Q: The target is a ribosomal-protein-alanine N-acetyltransferase from Eubacteriales, with this sequence: MQMNIQTDRLQLRVLHPNEADKVLNFYAQNKENFEPWEPERDINFYTLSYQRLSLSIEYNLMQQSKLLRYWAFLRNDPHTIIGSVNFYNIVKGSYYTCQIGYKFDHRYLGQGYAIEGIREALKSLFTDYEIHRIEANIMPSNLRSIHLARKLGFQYEGLAISSIKINHKWEDHARYAYINHEMQ

The starting minibinder is: MSEKEEEEKLIEEFRKLYRKVNKAYEKVQEAADKGDDEKLDEAKKYFNEQYKKMDDVREKYKKRFGRPI

A: All structures and binding outcomes here are predictions, with no laboratory measurements behind them.

Q: What does E26I/D55N do? The binder's Glu26, in helix 1, rests against the target's Tyr156, while Asp55, in helix 2, has no steady contact.

A: Predicted affinity is higher, and this candidate becomes the baseline. Ile26 still meets Tyr156, Asn55 grazes the target's Asp172, and the binder's Arg58 gains a hydrogen bond to Ser162. A hydrophobic side chain may suit the tyrosine ring, and removing a negative charge near Asp172 may ease repulsion, but the two effects cannot be separated.

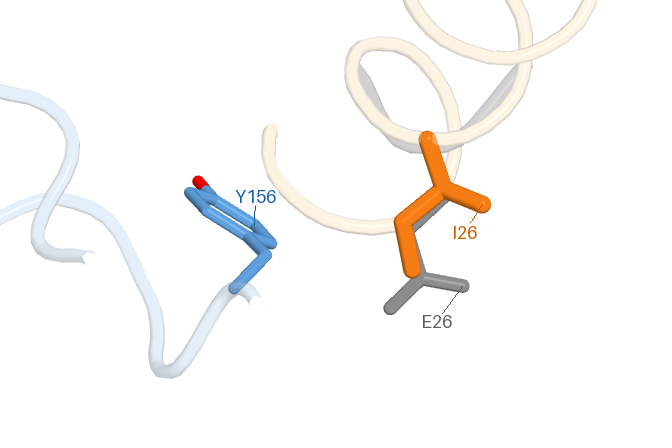
E26I beside Tyr156, with the old side chain gray, the new one orange and target residues blue. Each close-up shows one of several predicted models, with close polar atoms joined by dashes; a bond that most other predictions lack is treated as absent in the text.

Q: And N22H? The binder's Asn22 hydrogen-bonds to the target's Tyr156 and the backbone of Leu159.

A: The modelled interface deteriorates sharply, and no reliable pose emerges. Histidine's larger ring probably cannot reproduce the small amide's hydrogen bonds to these strand residues.

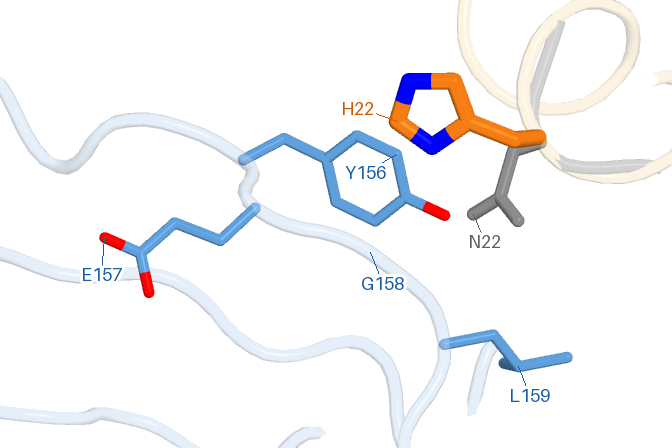
N22H near the target's Tyr156, Gly158 and Leu159.

Q: How about Q29Y/A32G in helix 1? Gln29 hydrogen-bonds to the target's Arg150 and Tyr176 and lies against both, as well as Tyr156. Ala32 has no lasting contact.

A: The pair is predicted to weaken binding greatly, and the binder's placement becomes uncertain. Tyrosine may be too bulky here, or glycine may loosen the helix.

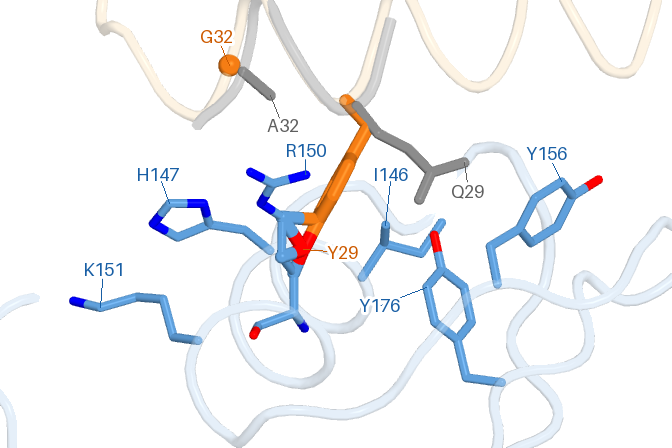
Q29Y/A32G near the target's His147, Arg150, Tyr156 and Tyr176.

Q: What about V28T/A32P? The binder's Val28 only brushes the target's Leu143, and Ala32 makes no steady contact.

A: This candidate underperforms in silico, without a trustworthy pose. Proline lacks the backbone NH that a helix needs and may distort helix 1, though the polar threonine could also contribute.

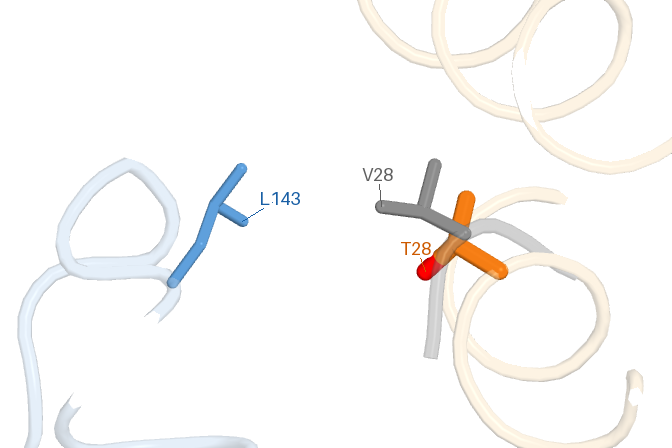
V28T beside the target's Leu143.

Q: What happens with Q29I/Y46E? Gln29 has its hydrogen bonds to the target's Arg150 and Tyr176, while Tyr46, in helix 2, stays clear of the target.

A: Predicted affinity is lower, so the baseline stays. Ile29 leans on Arg150 and Tyr176 but cannot hydrogen-bond to them, and Glu46 finds no partner. The cost might lie in those lost bonds or in a change to the binder's own packing at position 46.

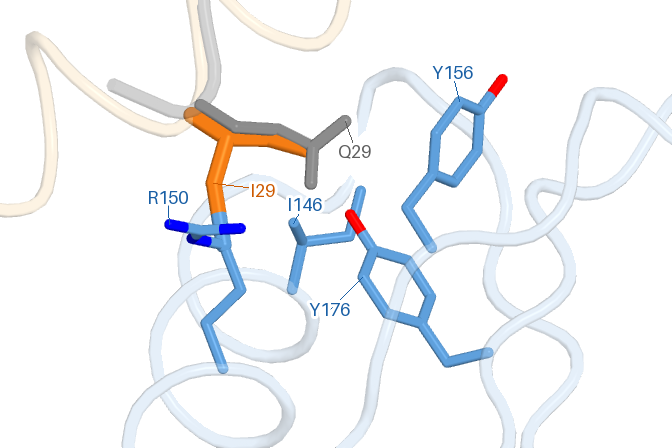
Q29I among the target's Ile146, Arg150, Tyr156 and Tyr176.

Q: And E7K/Y25H, both in helix 1? Glu7 is off the interface. Tyr25 hydrogen-bonds to the backbone of the target's Pro140 and nestles against Pro140, Ile146 and Tyr156.

A: The modelled interface improves, and both swaps are carried forward. His25 keeps Ile146 and Tyr156 and trades Pro140 for a hydrogen bond to Tyr176, while Arg58 loses its bond to Ser162. The smaller ring may fit better, although Lys7, which makes no contact, could act through overall charge.

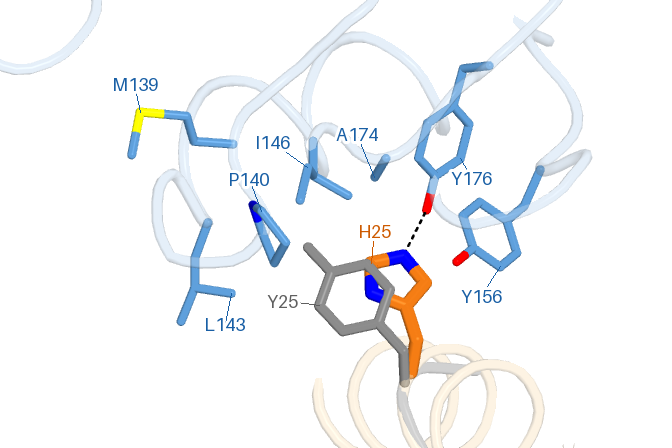
Y25H surrounded by the target's Pro140, Ile146, Tyr156 and Tyr176.

Q: What does A32L do? The binder's Ala32 still has no steady partner.

A: It is predicted to strengthen binding substantially and joins the baseline. Leu32 packs against the target's Ile146 and His147, and a backbone hydrogen bond links it to His147. Leucine is comfortable in a helix and apparently long enough to cover surface that alanine leaves bare.

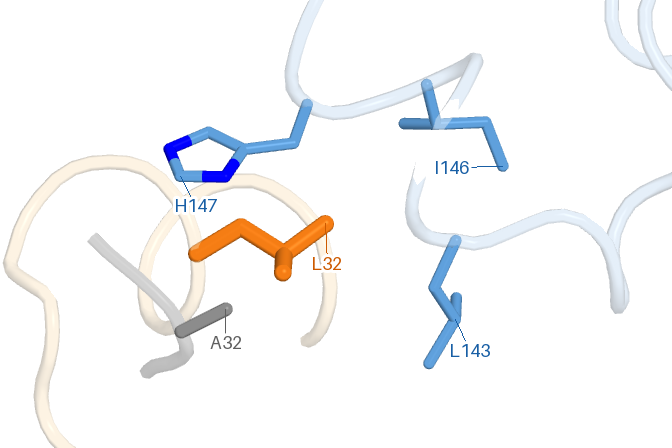
A32L facing the target's Leu143, Ile146 and His147.

Q: How does L32I/Y51L fare? Leu32 has those contacts with Ile146 and His147, and Tyr51, in helix 2, touches and hydrogen-bonds to the target's Asp172.

A: It underperforms badly in silico, with no dependable docking arrangement. Leucine has no hydroxyl to offer Asp172, and isoleucine branches near the backbone, which may fit poorly at position 32. Either could be responsible.

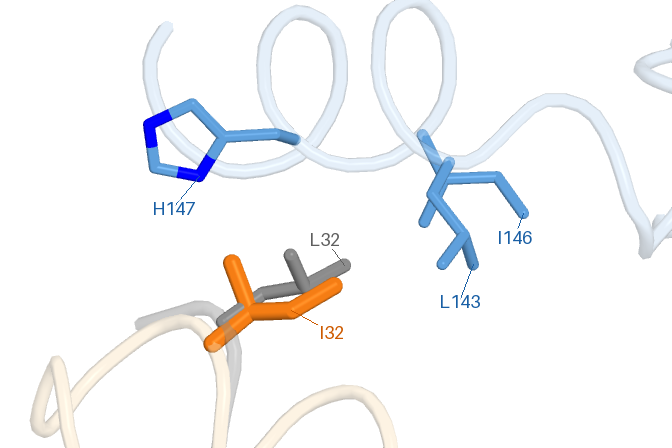
L32I next to the target's Leu143, Ile146 and His147.

Q: What about Q29I alone? In the current baseline, Gln29 touches and hydrogen-bonds to only the target's Arg150.

A: Predicted affinity is higher, and Ile29 enters the baseline. It packs against Arg150, Tyr156 and Tyr176, though the binder's His25 loses touch with Ile146. Two aromatic rings and arginine's carbon chain plausibly welcome a compact hydrophobic group. The earlier loss with Q29I may reflect Y46E, or the fact that glutamine then had an additional hydrogen bond to give up.

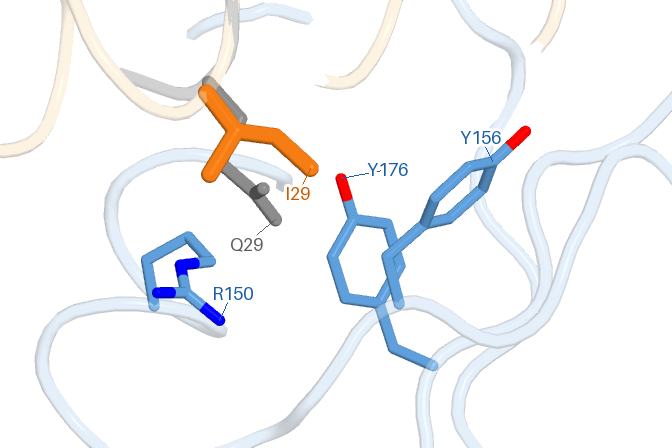
Q29I against the target's Arg150, Tyr156 and Tyr176.

Q: And D33Q? The binder's Asp33 forms a salt bridge with the target's Arg150.

A: The swap is predicted to be very harmful. Gln33 only skims His147 and Arg150, and the binder's Tyr51 no longer packs on Asp172, although His25 regains Ile146. The likely cause is that a neutral amide cannot replace the charge pairing.

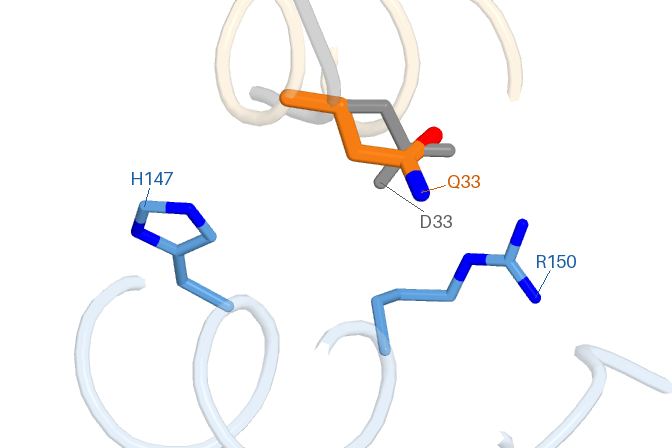
D33Q near the target's His147 and Arg150.

Q: What comes of I26L/R58N? Ile26 sits against the target's Tyr156, and Arg58, in helix 2, makes a salt bridge with Asp172.

A: Predicted affinity is much lower. Leu26 keeps Tyr156, but Asn58 has no steady contact. The binder's Tyr51 picks up Leu159, while its Phe14 loses Ile161. The missing salt bridge is the more obvious explanation, though leucine may share the blame.

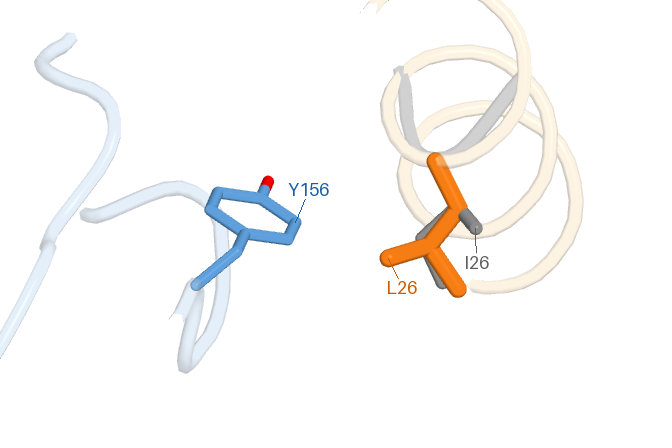
I26L beside the target's Tyr156.

Q: How about I29P? Ile29 lies against the target's Arg150, Tyr156 and Tyr176.

A: The modelled interface deteriorates markedly. Pro29 touches Ile146 and Arg150 but neither tyrosine, and it probably strains helix 1. New contacts from the binder's His25 to Ile146 and Val28 to Leu143 do not compensate.

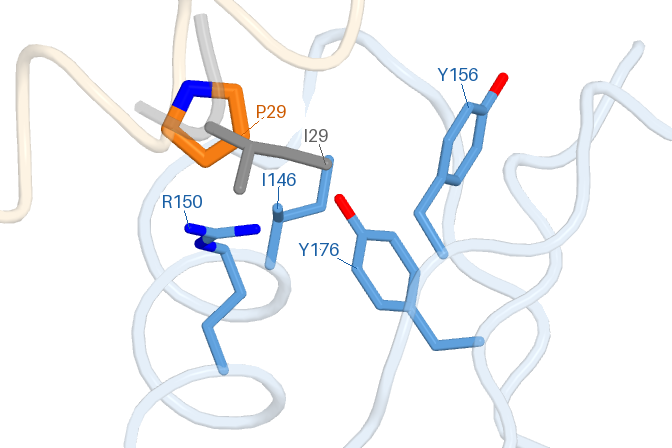
I29P among the target's Ile146, Arg150, Tyr156 and Tyr176.

Q: And K9E? Lys9, early in helix 1, has no regular contact with the target.

A: It is predicted to be harmless, with no real gain, so the baseline keeps Lys9. Glu9 also stays away from the target, which probably explains why reversing the charge matters so little.

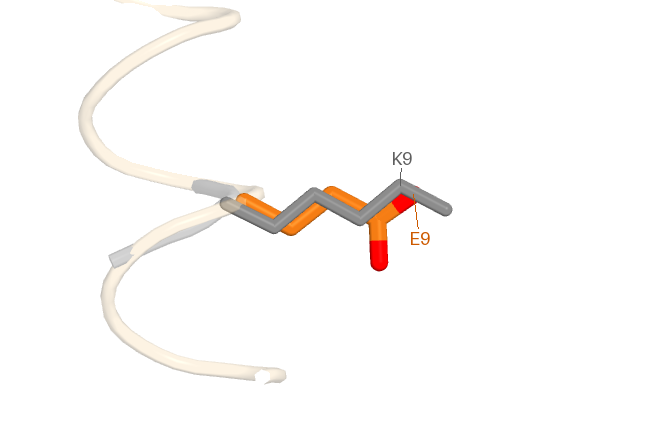
K9E, with no target residue close enough to be drawn.

Q: What does I29Y/L32T do? Ile29 meets the target's Arg150 and both tyrosines, while Leu32 now rests on His147 alone, with its backbone hydrogen bond.

A: Together they are predicted to weaken binding considerably. Tyr29 keeps Arg150 and Tyr156 but misses Tyr176, and Thr32 touches His147 without the hydrogen bond. His25 again gains Ile146, and Val28 gains Leu143. An oversized ring at 29, a short polar group at 32, or both may spoil the fit.

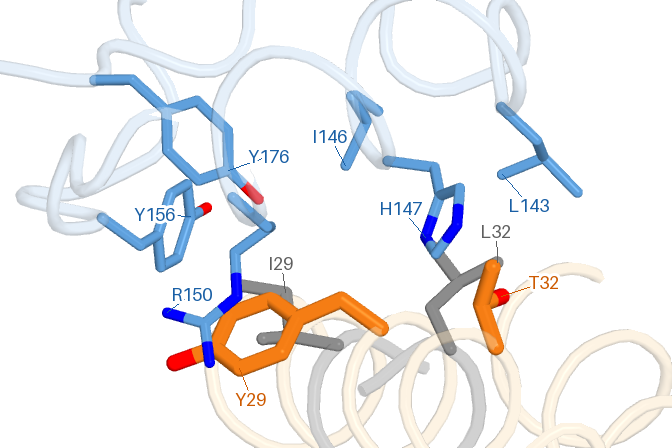
I29Y/L32T near the target's His147, Arg150, Tyr156 and Tyr176.

Q: What about D33N/R58E? The binder's Asp33 pairs with the target's Arg150, and its Arg58 pairs with Asp172.

A: Predicted affinity is far lower, and the complex cannot be modelled with confidence. Asparagine removes one pairing charge, and glutamate would put a negative charge near Asp172. Both salt bridges are probably lost, with their separate costs unknown.

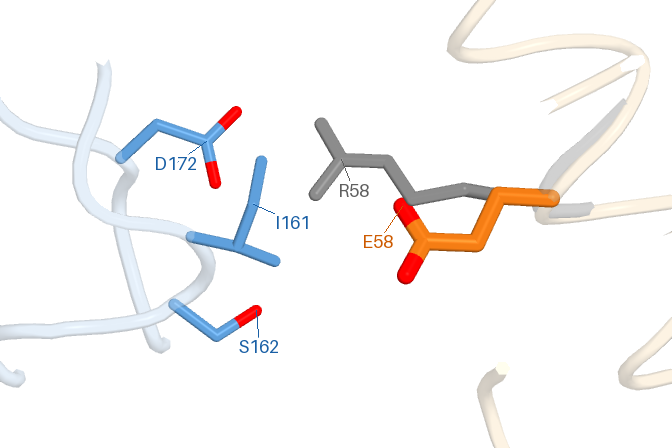
R58E laid onto the earlier design's pose, near the target's Ile161, Ser162 and Asp172.

Q: And K44E? Lys44, in helix 2, leans on the target's Leu143.

A: The modelled interface is about as good as before, and Lys44 stays. Glu44 also touches Leu143, and Arg58 recovers its hydrogen bond to Ser162. The contact with leucine likely uses the carbon stretch that both side chains share.

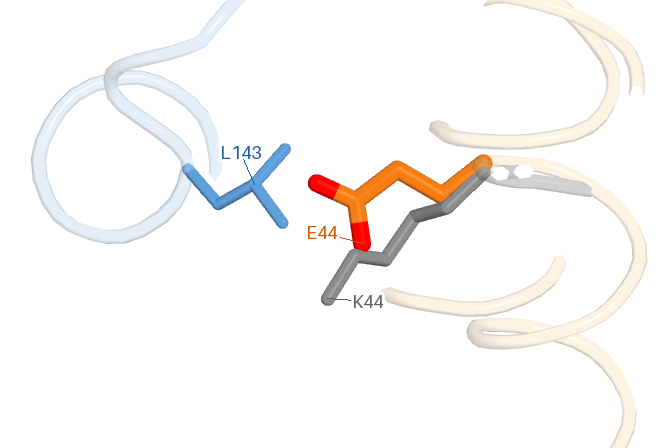
K44E beside the target's Leu143.

Q: What happens with H25Y, which restores the starting residue? His25 rests on the target's Tyr156 and hydrogen-bonds to Tyr176.

A: It underperforms by a wide margin in silico. Tyr25 regains its bond to the Pro140 backbone and packs against Pro140, Tyr156 and Ala174, and Arg58 bonds to Ser162, but the link to Tyr176 disappears. Histidine's size or that hydrogen bond seems to matter more than the added contacts, suggesting that Y25H also contributed to the earlier gain.

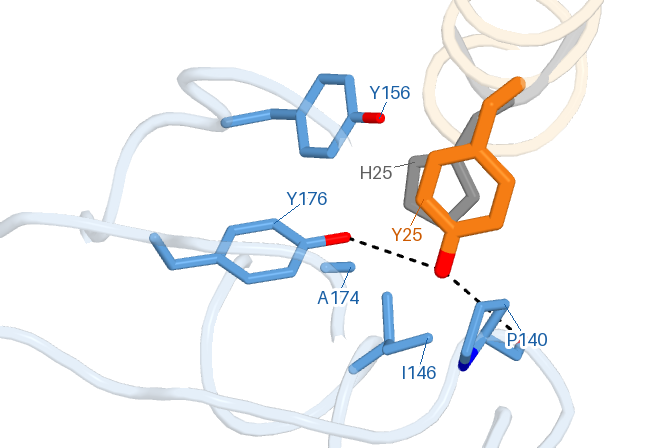
H25Y among the target's Pro140, Tyr156, Ala174 and Tyr176.

Q: How does I29W fare? Ile29 is tucked against the target's Arg150, Tyr156 and Tyr176.

A: Tryptophan is predicted to be strongly harmful. It touches only Arg150, although His25 regains Ile146. Its double ring is probably too large to settle against the two tyrosines.

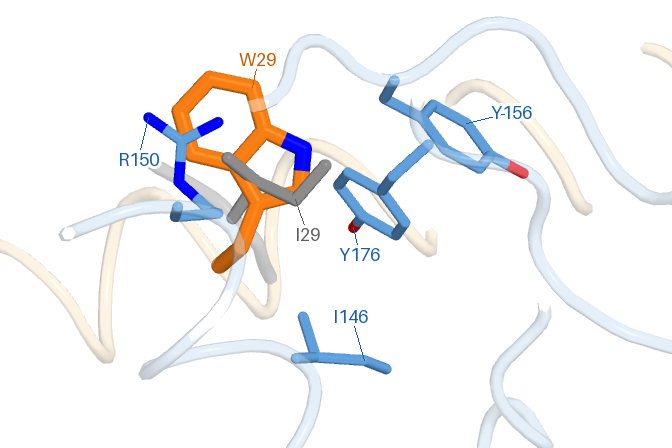
I29W near the target's Ile146, Arg150, Tyr156 and Tyr176.

Q: Which design is best overall?

A: The candidate carrying E7K/Y25H/E26I/Q29I/A32L/D55N, which far outperforms the start in silico and has a confidently modelled interface. Its sequence is: MSEKEEKEKLIEEFRKLYRKVNKAHIKVIEALDKGDDEKLDEAKKYFNEQYKKMNDVREKYKKRFGRPI

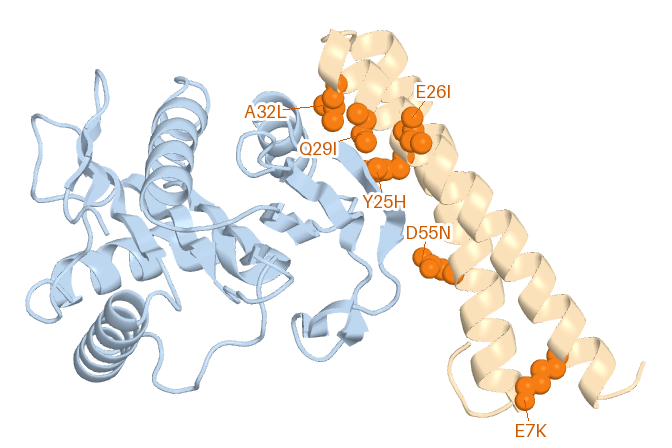
The final complex, with the target pale blue, the binder pale orange and the side chains that differ from the start as orange spheres.

Q: What does this target want from a binder?

A: The predictions favor a helix 1 that combines compact hydrophobic groups with well-placed polar ones. On the binder, that means a small amide at 22 for the target's Tyr156 and Leu159 backbone, histidine at 25 for Tyr176, isoleucine at 29 against Arg150 and both tyrosines, and leucine at 32 against His147. Ile26 also covers Tyr156, though its benefit is never isolated.

They also favor opposite charges facing each other: the binder's Asp33 with Arg150 and, on less direct evidence, its Arg58 with Asp172, which Tyr51 also hydrogen-bonds. The binder's Phe14, Tyr18 and Phe47 cover Ile161, Leu159 and Pro140, but no candidate varies them. Positions 9 and 44 each tolerate a charge reversal.

The swaps to avoid, by these predictions, are histidine at 22, tyrosine at 25, large aromatics at 29, proline in the contacting stretch of helix 1, and any that break the salt bridges.